Tuning a minibinder against an archaeal Lrp/AsnC regulator

The target was an Lrp/AsnC family transcriptional regulator from Archaea.

Target sequence: MAMAYVLINSEVGKETEVIKQLKEMEEVKEVHFVYGVYDVIAKVETKDVKELKEVVIAKIRKLEYVKSTLTMIVMES

Starting minibinder: GEEPEIIFAIFKDGNYYLFIRFRAKNGEEVSLAVVYDPSKDKLMIAAPNDVNDKETIEEAKKAGKKALKEFLEALKKLQ

All structures and binding effects described here were inferred by computation, not observed in experiments.

The first mutant, Ala33Arg, was predicted to bind far more weakly than the starting design. Ala33, on the binder's third strand, had rested against target Met72. With arginine there, the binder could not be placed reliably, perhaps because a long, charged side chain did not suit that close, nonpolar contact.

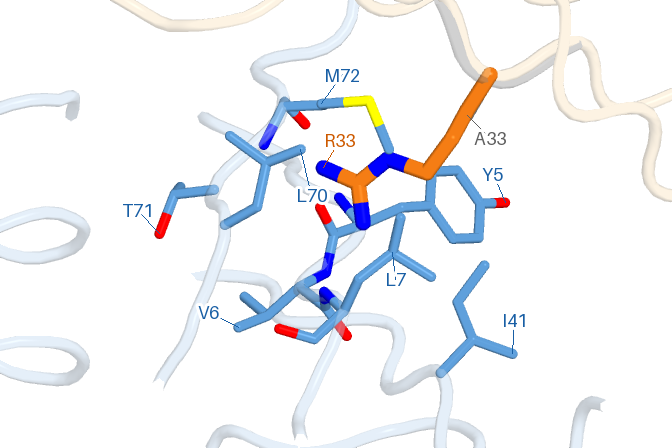
Ala33Arg overlaid on the earlier pose, with the old side chain gray, the new one orange and target residues, including Leu7 and Met72, blue. These views use one predicted model apiece and draw its polar contacts as dashes; only those that persist from model to model count as bonds in the text.

Ala47Ile, on the fourth strand, was expected to reduce affinity. The alanine had shared a backbone hydrogen bond with target Ile73 and touched target Met75. The mutant's binding position was uncertain, but a branched side chain may have crowded the paired strands.

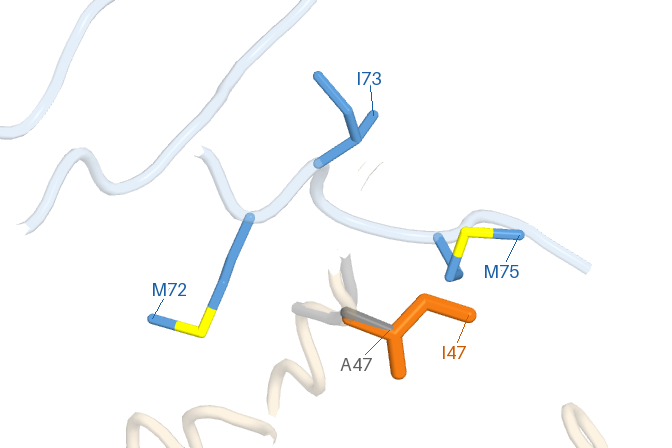
Ala47Ile beside target Met72, Ile73 and Met75.

In the adjoining loop, Pro48Met was expected to hurt binding badly. Pro48 had leaned on target Met72, and no dependable complex emerged for the mutant. Methionine is also nonpolar, but it lacks the ring that may have held this loop in shape.

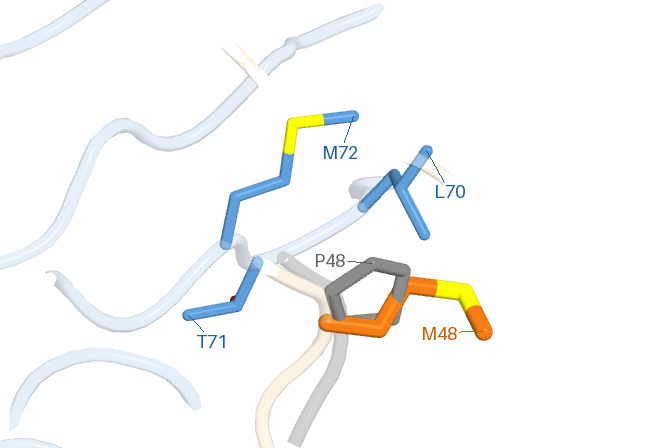
Pro48Met near target Leu70, Thr71 and Met72.

The double mutant Lys12Met/Pro48Lys was predicted to bind more weakly. Lys12, on the first strand, had lain against target His32, and Pro48 against target Met72. The new complex was too uncertain to interpret, and neither replacement could be blamed alone.

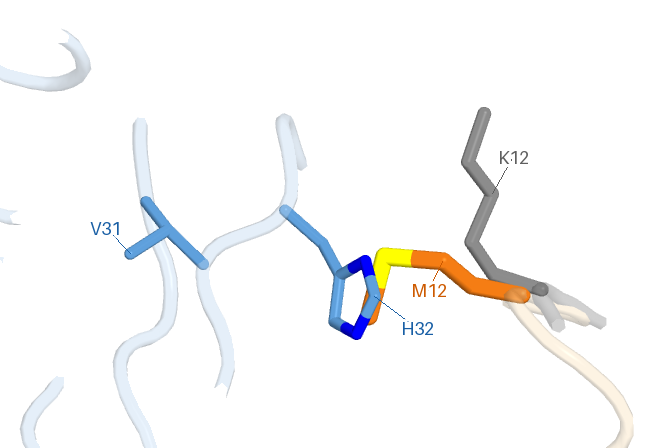
Lys12Met overlaid on the earlier pose, with target Val31 and His32.

For Leu32Trp, on the third strand, the prediction was much weaker binding. Leu32 had only grazed target Met72 and Met75, and the mutant had no clear binding position, so the contacts did not explain the loss.

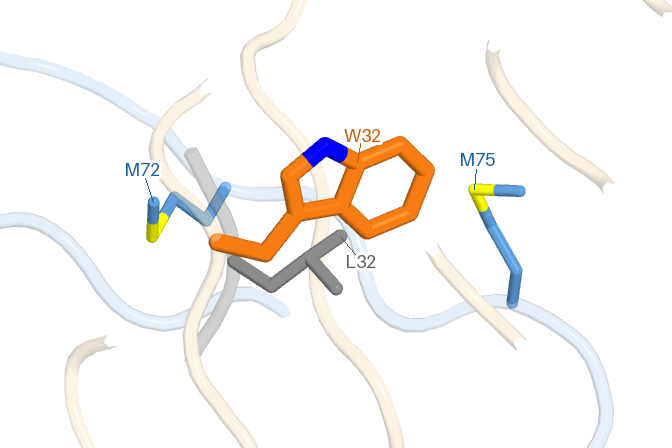
Leu32Trp with target Met72 and Met75.

Met44Glu was expected to enhance affinity, and this mutant became the current lead. On the fourth strand, methionine had made nonpolar contacts with target Met3, Tyr5 and Val74. Glutamate gave up Met3, stayed against Val74 and formed a hydrogen bond to Tyr5. A carboxylate is a good partner for a tyrosine hydroxyl, which plausibly explained the gain.

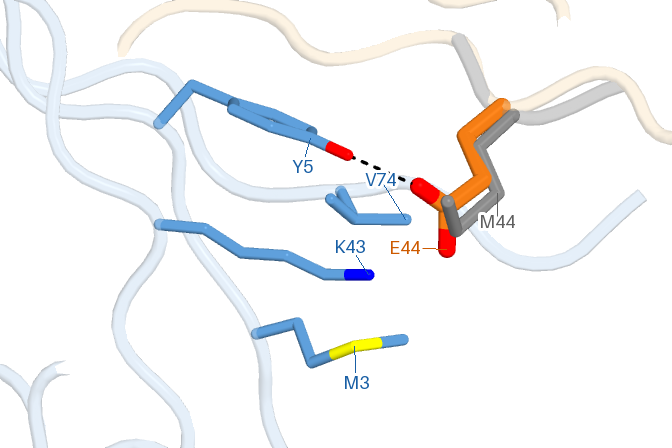
Met44Glu among target Met3, Tyr5, Lys43 and Val74.

With Phe8Glu added, the design was predicted to bind far more tightly, and the current lead now carried both glutamates. Phe8, on the first strand, had been only brushing target Leu7 and Tyr38. Glu8 settled against target Gly36 and hydrogen-bonded to the backbone of Val37, suggesting that this loop offered an amide to a suitable acceptor.

Other contacts shifted too. Binder Lys12 gained a hydrogen bond to the backbone of target Phe33, binder Tyr17 traded target Glu30 and His32 for Tyr5 and Ile41, and binder Phe19 let go of target Leu70.

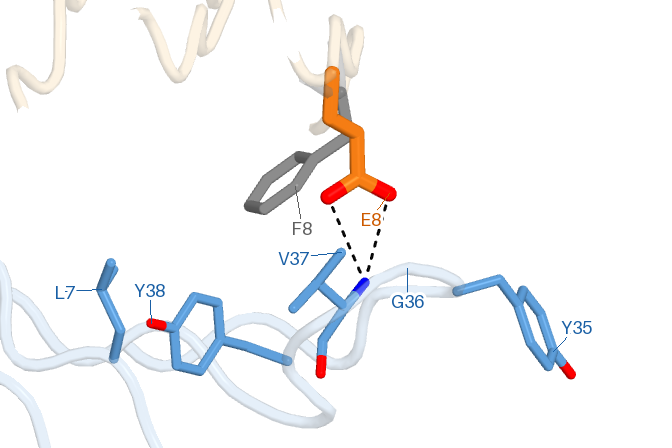
Phe8Glu with target Leu7, Gly36, Val37 and Tyr38.

Pro48Tyr was expected to reduce affinity sharply. Tyrosine kept proline's contact with target Met72 and added Leu70. However, binder Lys12 lost its bond to target Phe33, and binder Glu44 lost its packing against target Tyr5 and Val74. The larger ring seemed to gain local contact at the expense of the wider fit.

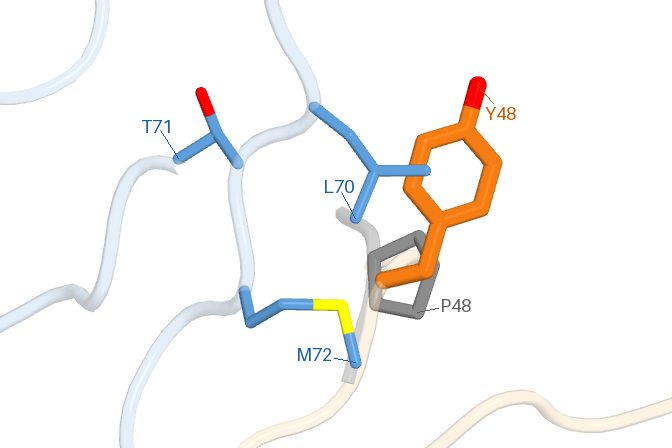
Pro48Tyr beside target Leu70, Thr71 and Met72.

Glu8Phe/Pro48Lys was predicted to bind far more weakly. It removed both the carboxylate that bonded to target Val37 and the proline against target Met72, leaving no trustworthy complex. The first replacement undid a large predicted gain, though the lysine may have contributed as well.

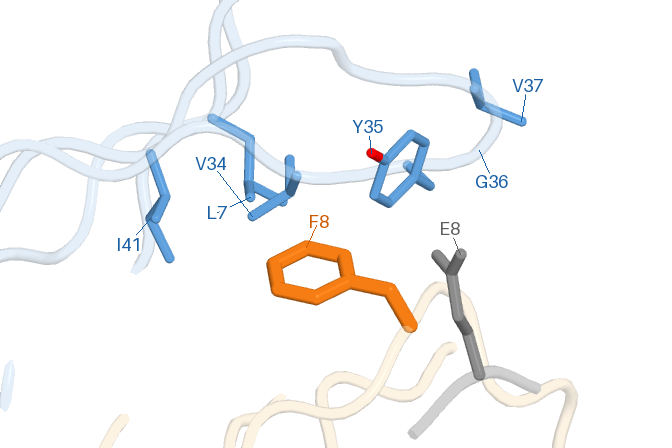
Glu8Phe near target Val34, Gly36 and Val37.

Together, Leu32Ile/Glu44Ile were expected to hurt binding greatly. Binder position 32 stayed at the fringe of the interface. Ile44 still met target Val74 but lost both the hydrogen bond and the packing with Tyr5, while binder Ala47 regained a contact with target Met75. Losing Tyr5 was a plausible cause, although the two replacements were not separated.

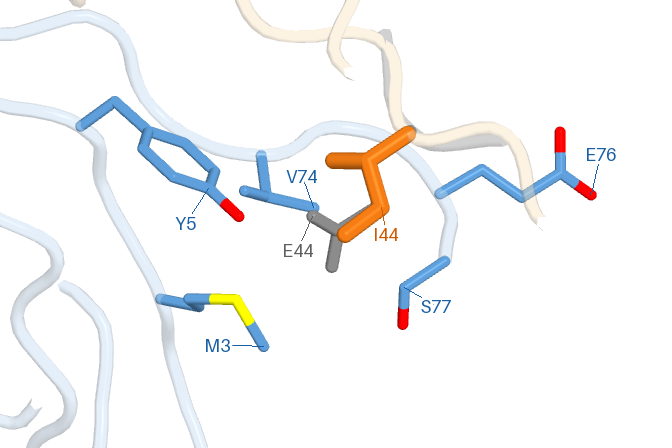
Glu44Ile with target Met3, Tyr5 and Val74.

Ile57Val, in the binder's helix, was predicted to leave affinity about the same and was not kept. Both side chains touched target Met75, so isoleucine's extra carbon appeared dispensable.

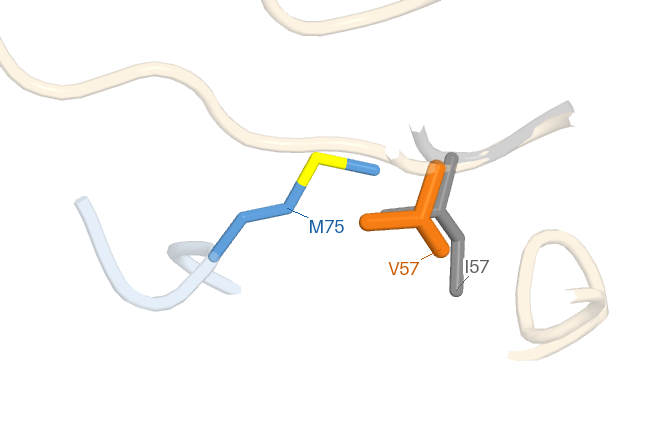
Ile57Val beside target Met75.

Much weaker binding was predicted for Ala47Met/Ala60Ile. Met47 kept the backbone bond to target Ile73 and reached target Met75, which helix position 60 touched both before and after. Binder Ala46, however, lost its contact with target Ile73. Two larger side chains around one methionine may have overfilled the space, though their separate effects were unknown.

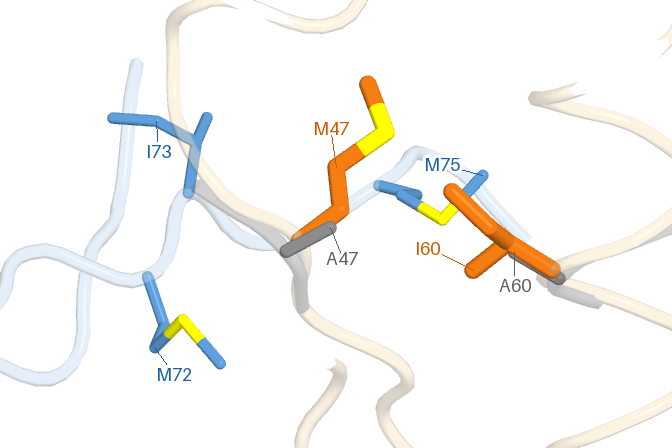
Ala47Met/Ala60Ile with target Met72, Ile73 and Met75.

Leu32Phe/Pro48Tyr was expected to reduce affinity severely. Aromatic rings replaced a leucine at the interface's edge and the proline against target Met72, and the binder's placement became uncertain. Pro48Tyr alone had already caused a large predicted loss, so this said little about Phe32.

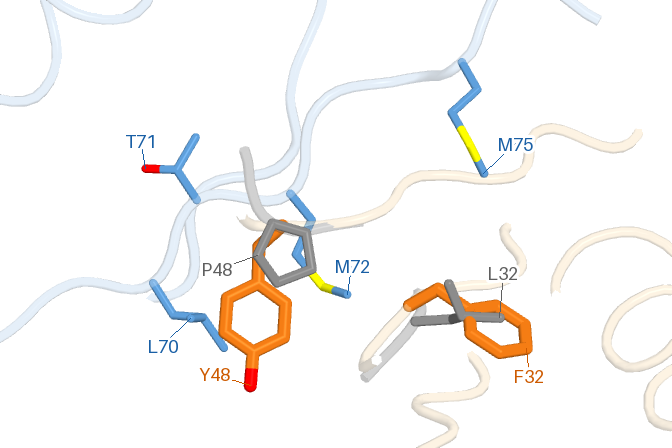
Leu32Phe/Pro48Tyr near target Leu70, Met72 and Met75.

The second-strand mutant Phe19Val was predicted to bind much more weakly. Valine still reached target Leu7, but the surroundings rearranged. Binder Tyr17 left target Ile41 for Glu30 and His32, and binder Lys12 and Asp13 lost their hydrogen bonds to target Phe33 and His32, respectively. The large ring may have filled space that kept this side of the binder seated.

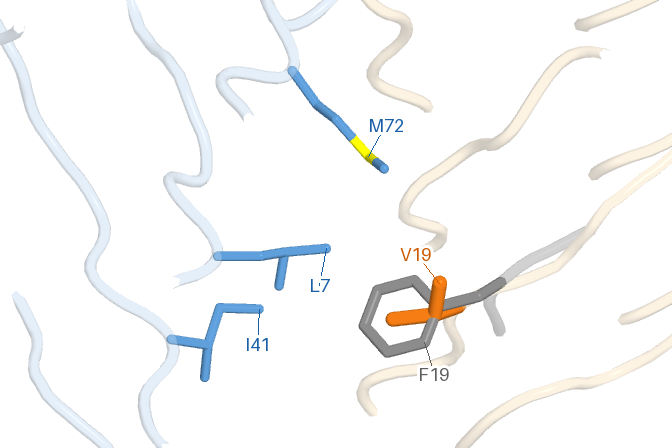
Phe19Val with target Leu7, Ile41 and Met72.

Val51Tyr was expected neither to help nor to hurt, and the current lead stood. This loop valine had scarcely reached target Met75, whereas tyrosine lay against it, and binder Asp50 picked up target Val49. Meanwhile, binder Asn49 and Lys61 lost contact with target Ile73 and Met75, respectively, so gains and losses may have cancelled.

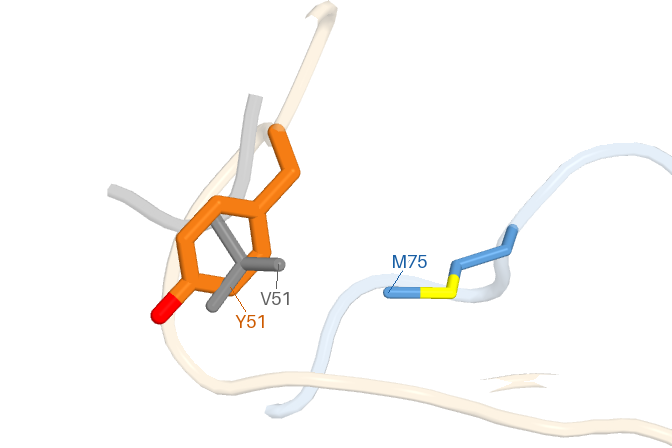
Val51Tyr beside target Met75, with the old binder overlaid on the new pose.

On the third strand, Val35Ser was expected to hurt binding substantially. Valine had sat against target Tyr5, and serine kept that contact and even added a hydrogen bond. Among other shifts, though, binder Glu44 lost its packing with that tyrosine and binder Lys61 with target Met75. The new bond probably could not replace valine's nonpolar bulk beside the ring.

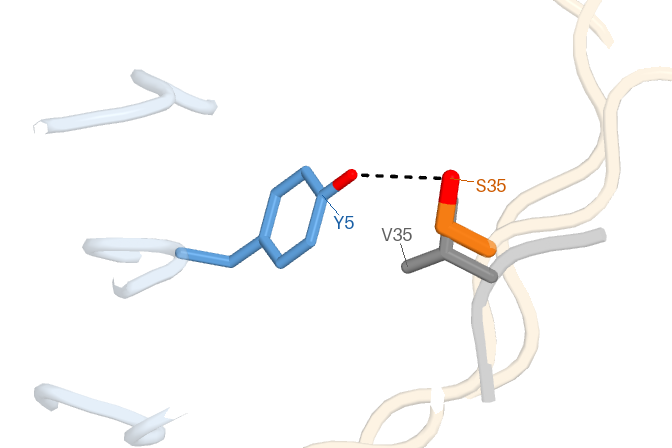
Val35Ser next to target Tyr5.

Asp13Gly/Asn49Asp was predicted to bind more tightly, and both loop replacements joined the current lead. Asn49 had hydrogen-bonded to target Lys53. Aspartate, similar in shape but negatively charged, formed a salt bridge instead while staying against target Lys53 and Ile73. Gly13 gave up a hydrogen bond to target His32 and nearly all contact with it. The salt bridge was an appealing explanation, but glycine might also have relaxed its loop, and neither was tried alone.

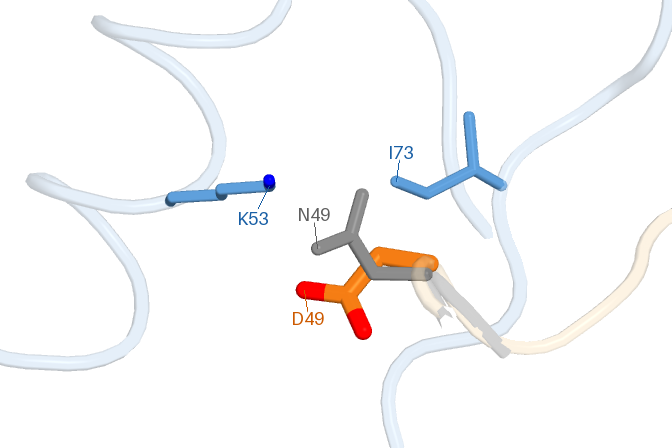
Asn49Asp with target Lys53 and Ile73.

Pro48Ala was expected to reduce affinity and was not carried forward. Where proline had pressed against target Met72, alanine only skimmed Leu70, Thr71 and Met72. New contacts from binder Ile45 and Ala47 to target Met75 apparently did not compensate. With both smaller and larger residues disfavored, proline's compact, rigid shape seemed to matter.

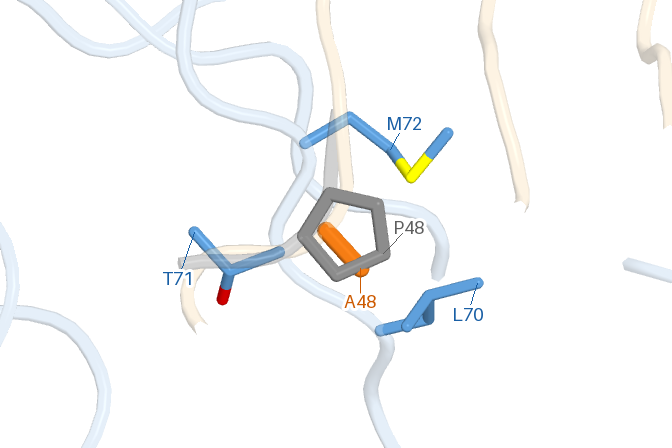
Pro48Ala near target Leu70, Thr71 and Met72.

The best design overall was Phe8Glu/Asp13Gly/Met44Glu/Asn49Asp. It was predicted to bind far more tightly than the starting design, and its interface was modelled with confidence.

Final sequence: GEEPEIIEAIFKGGNYYLFIRFRAKNGEEVSLAVVYDPSKDKLEIAAPDDVNDKETIEEAKKAGKKALKEFLEALKKLQ

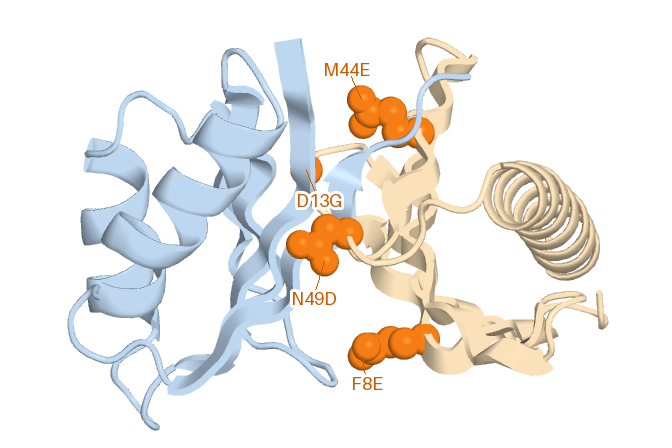
The final complex, with the target pale blue, the binder pale orange and the side chains that differ from the start as orange spheres.

Taken together, the predictions favored a binder that paired its fourth strand with the target, through backbone hydrogen bonds from Ile45 and Ala47 to target Met75 and Ile73. Around this pairing they favored compact residues: alanine at binder positions 33 and 47, and proline at 48 against target Met72. They also preferred nonpolar bulk from binder Phe19 against target Leu7 and Ile41, and from binder Val35 against target Tyr5. The helix covered target Met75, with isoleucine or valine serving about equally at position 57.

Beyond that nonpolar center, the predictions favored acidic side chains with specific partners: Glu8 for the backbone of target Val37, Glu44 for target Tyr5 and, less certainly, Asp49 for target Lys53, seen only alongside Gly13. They argued against tryptophan at binder position 32, arginine at 33, added bulk at 47, any of the tested substitutes for Pro48, and shrinking Phe19 to valine or Val35 to serine, even when the replacement brought a new contact.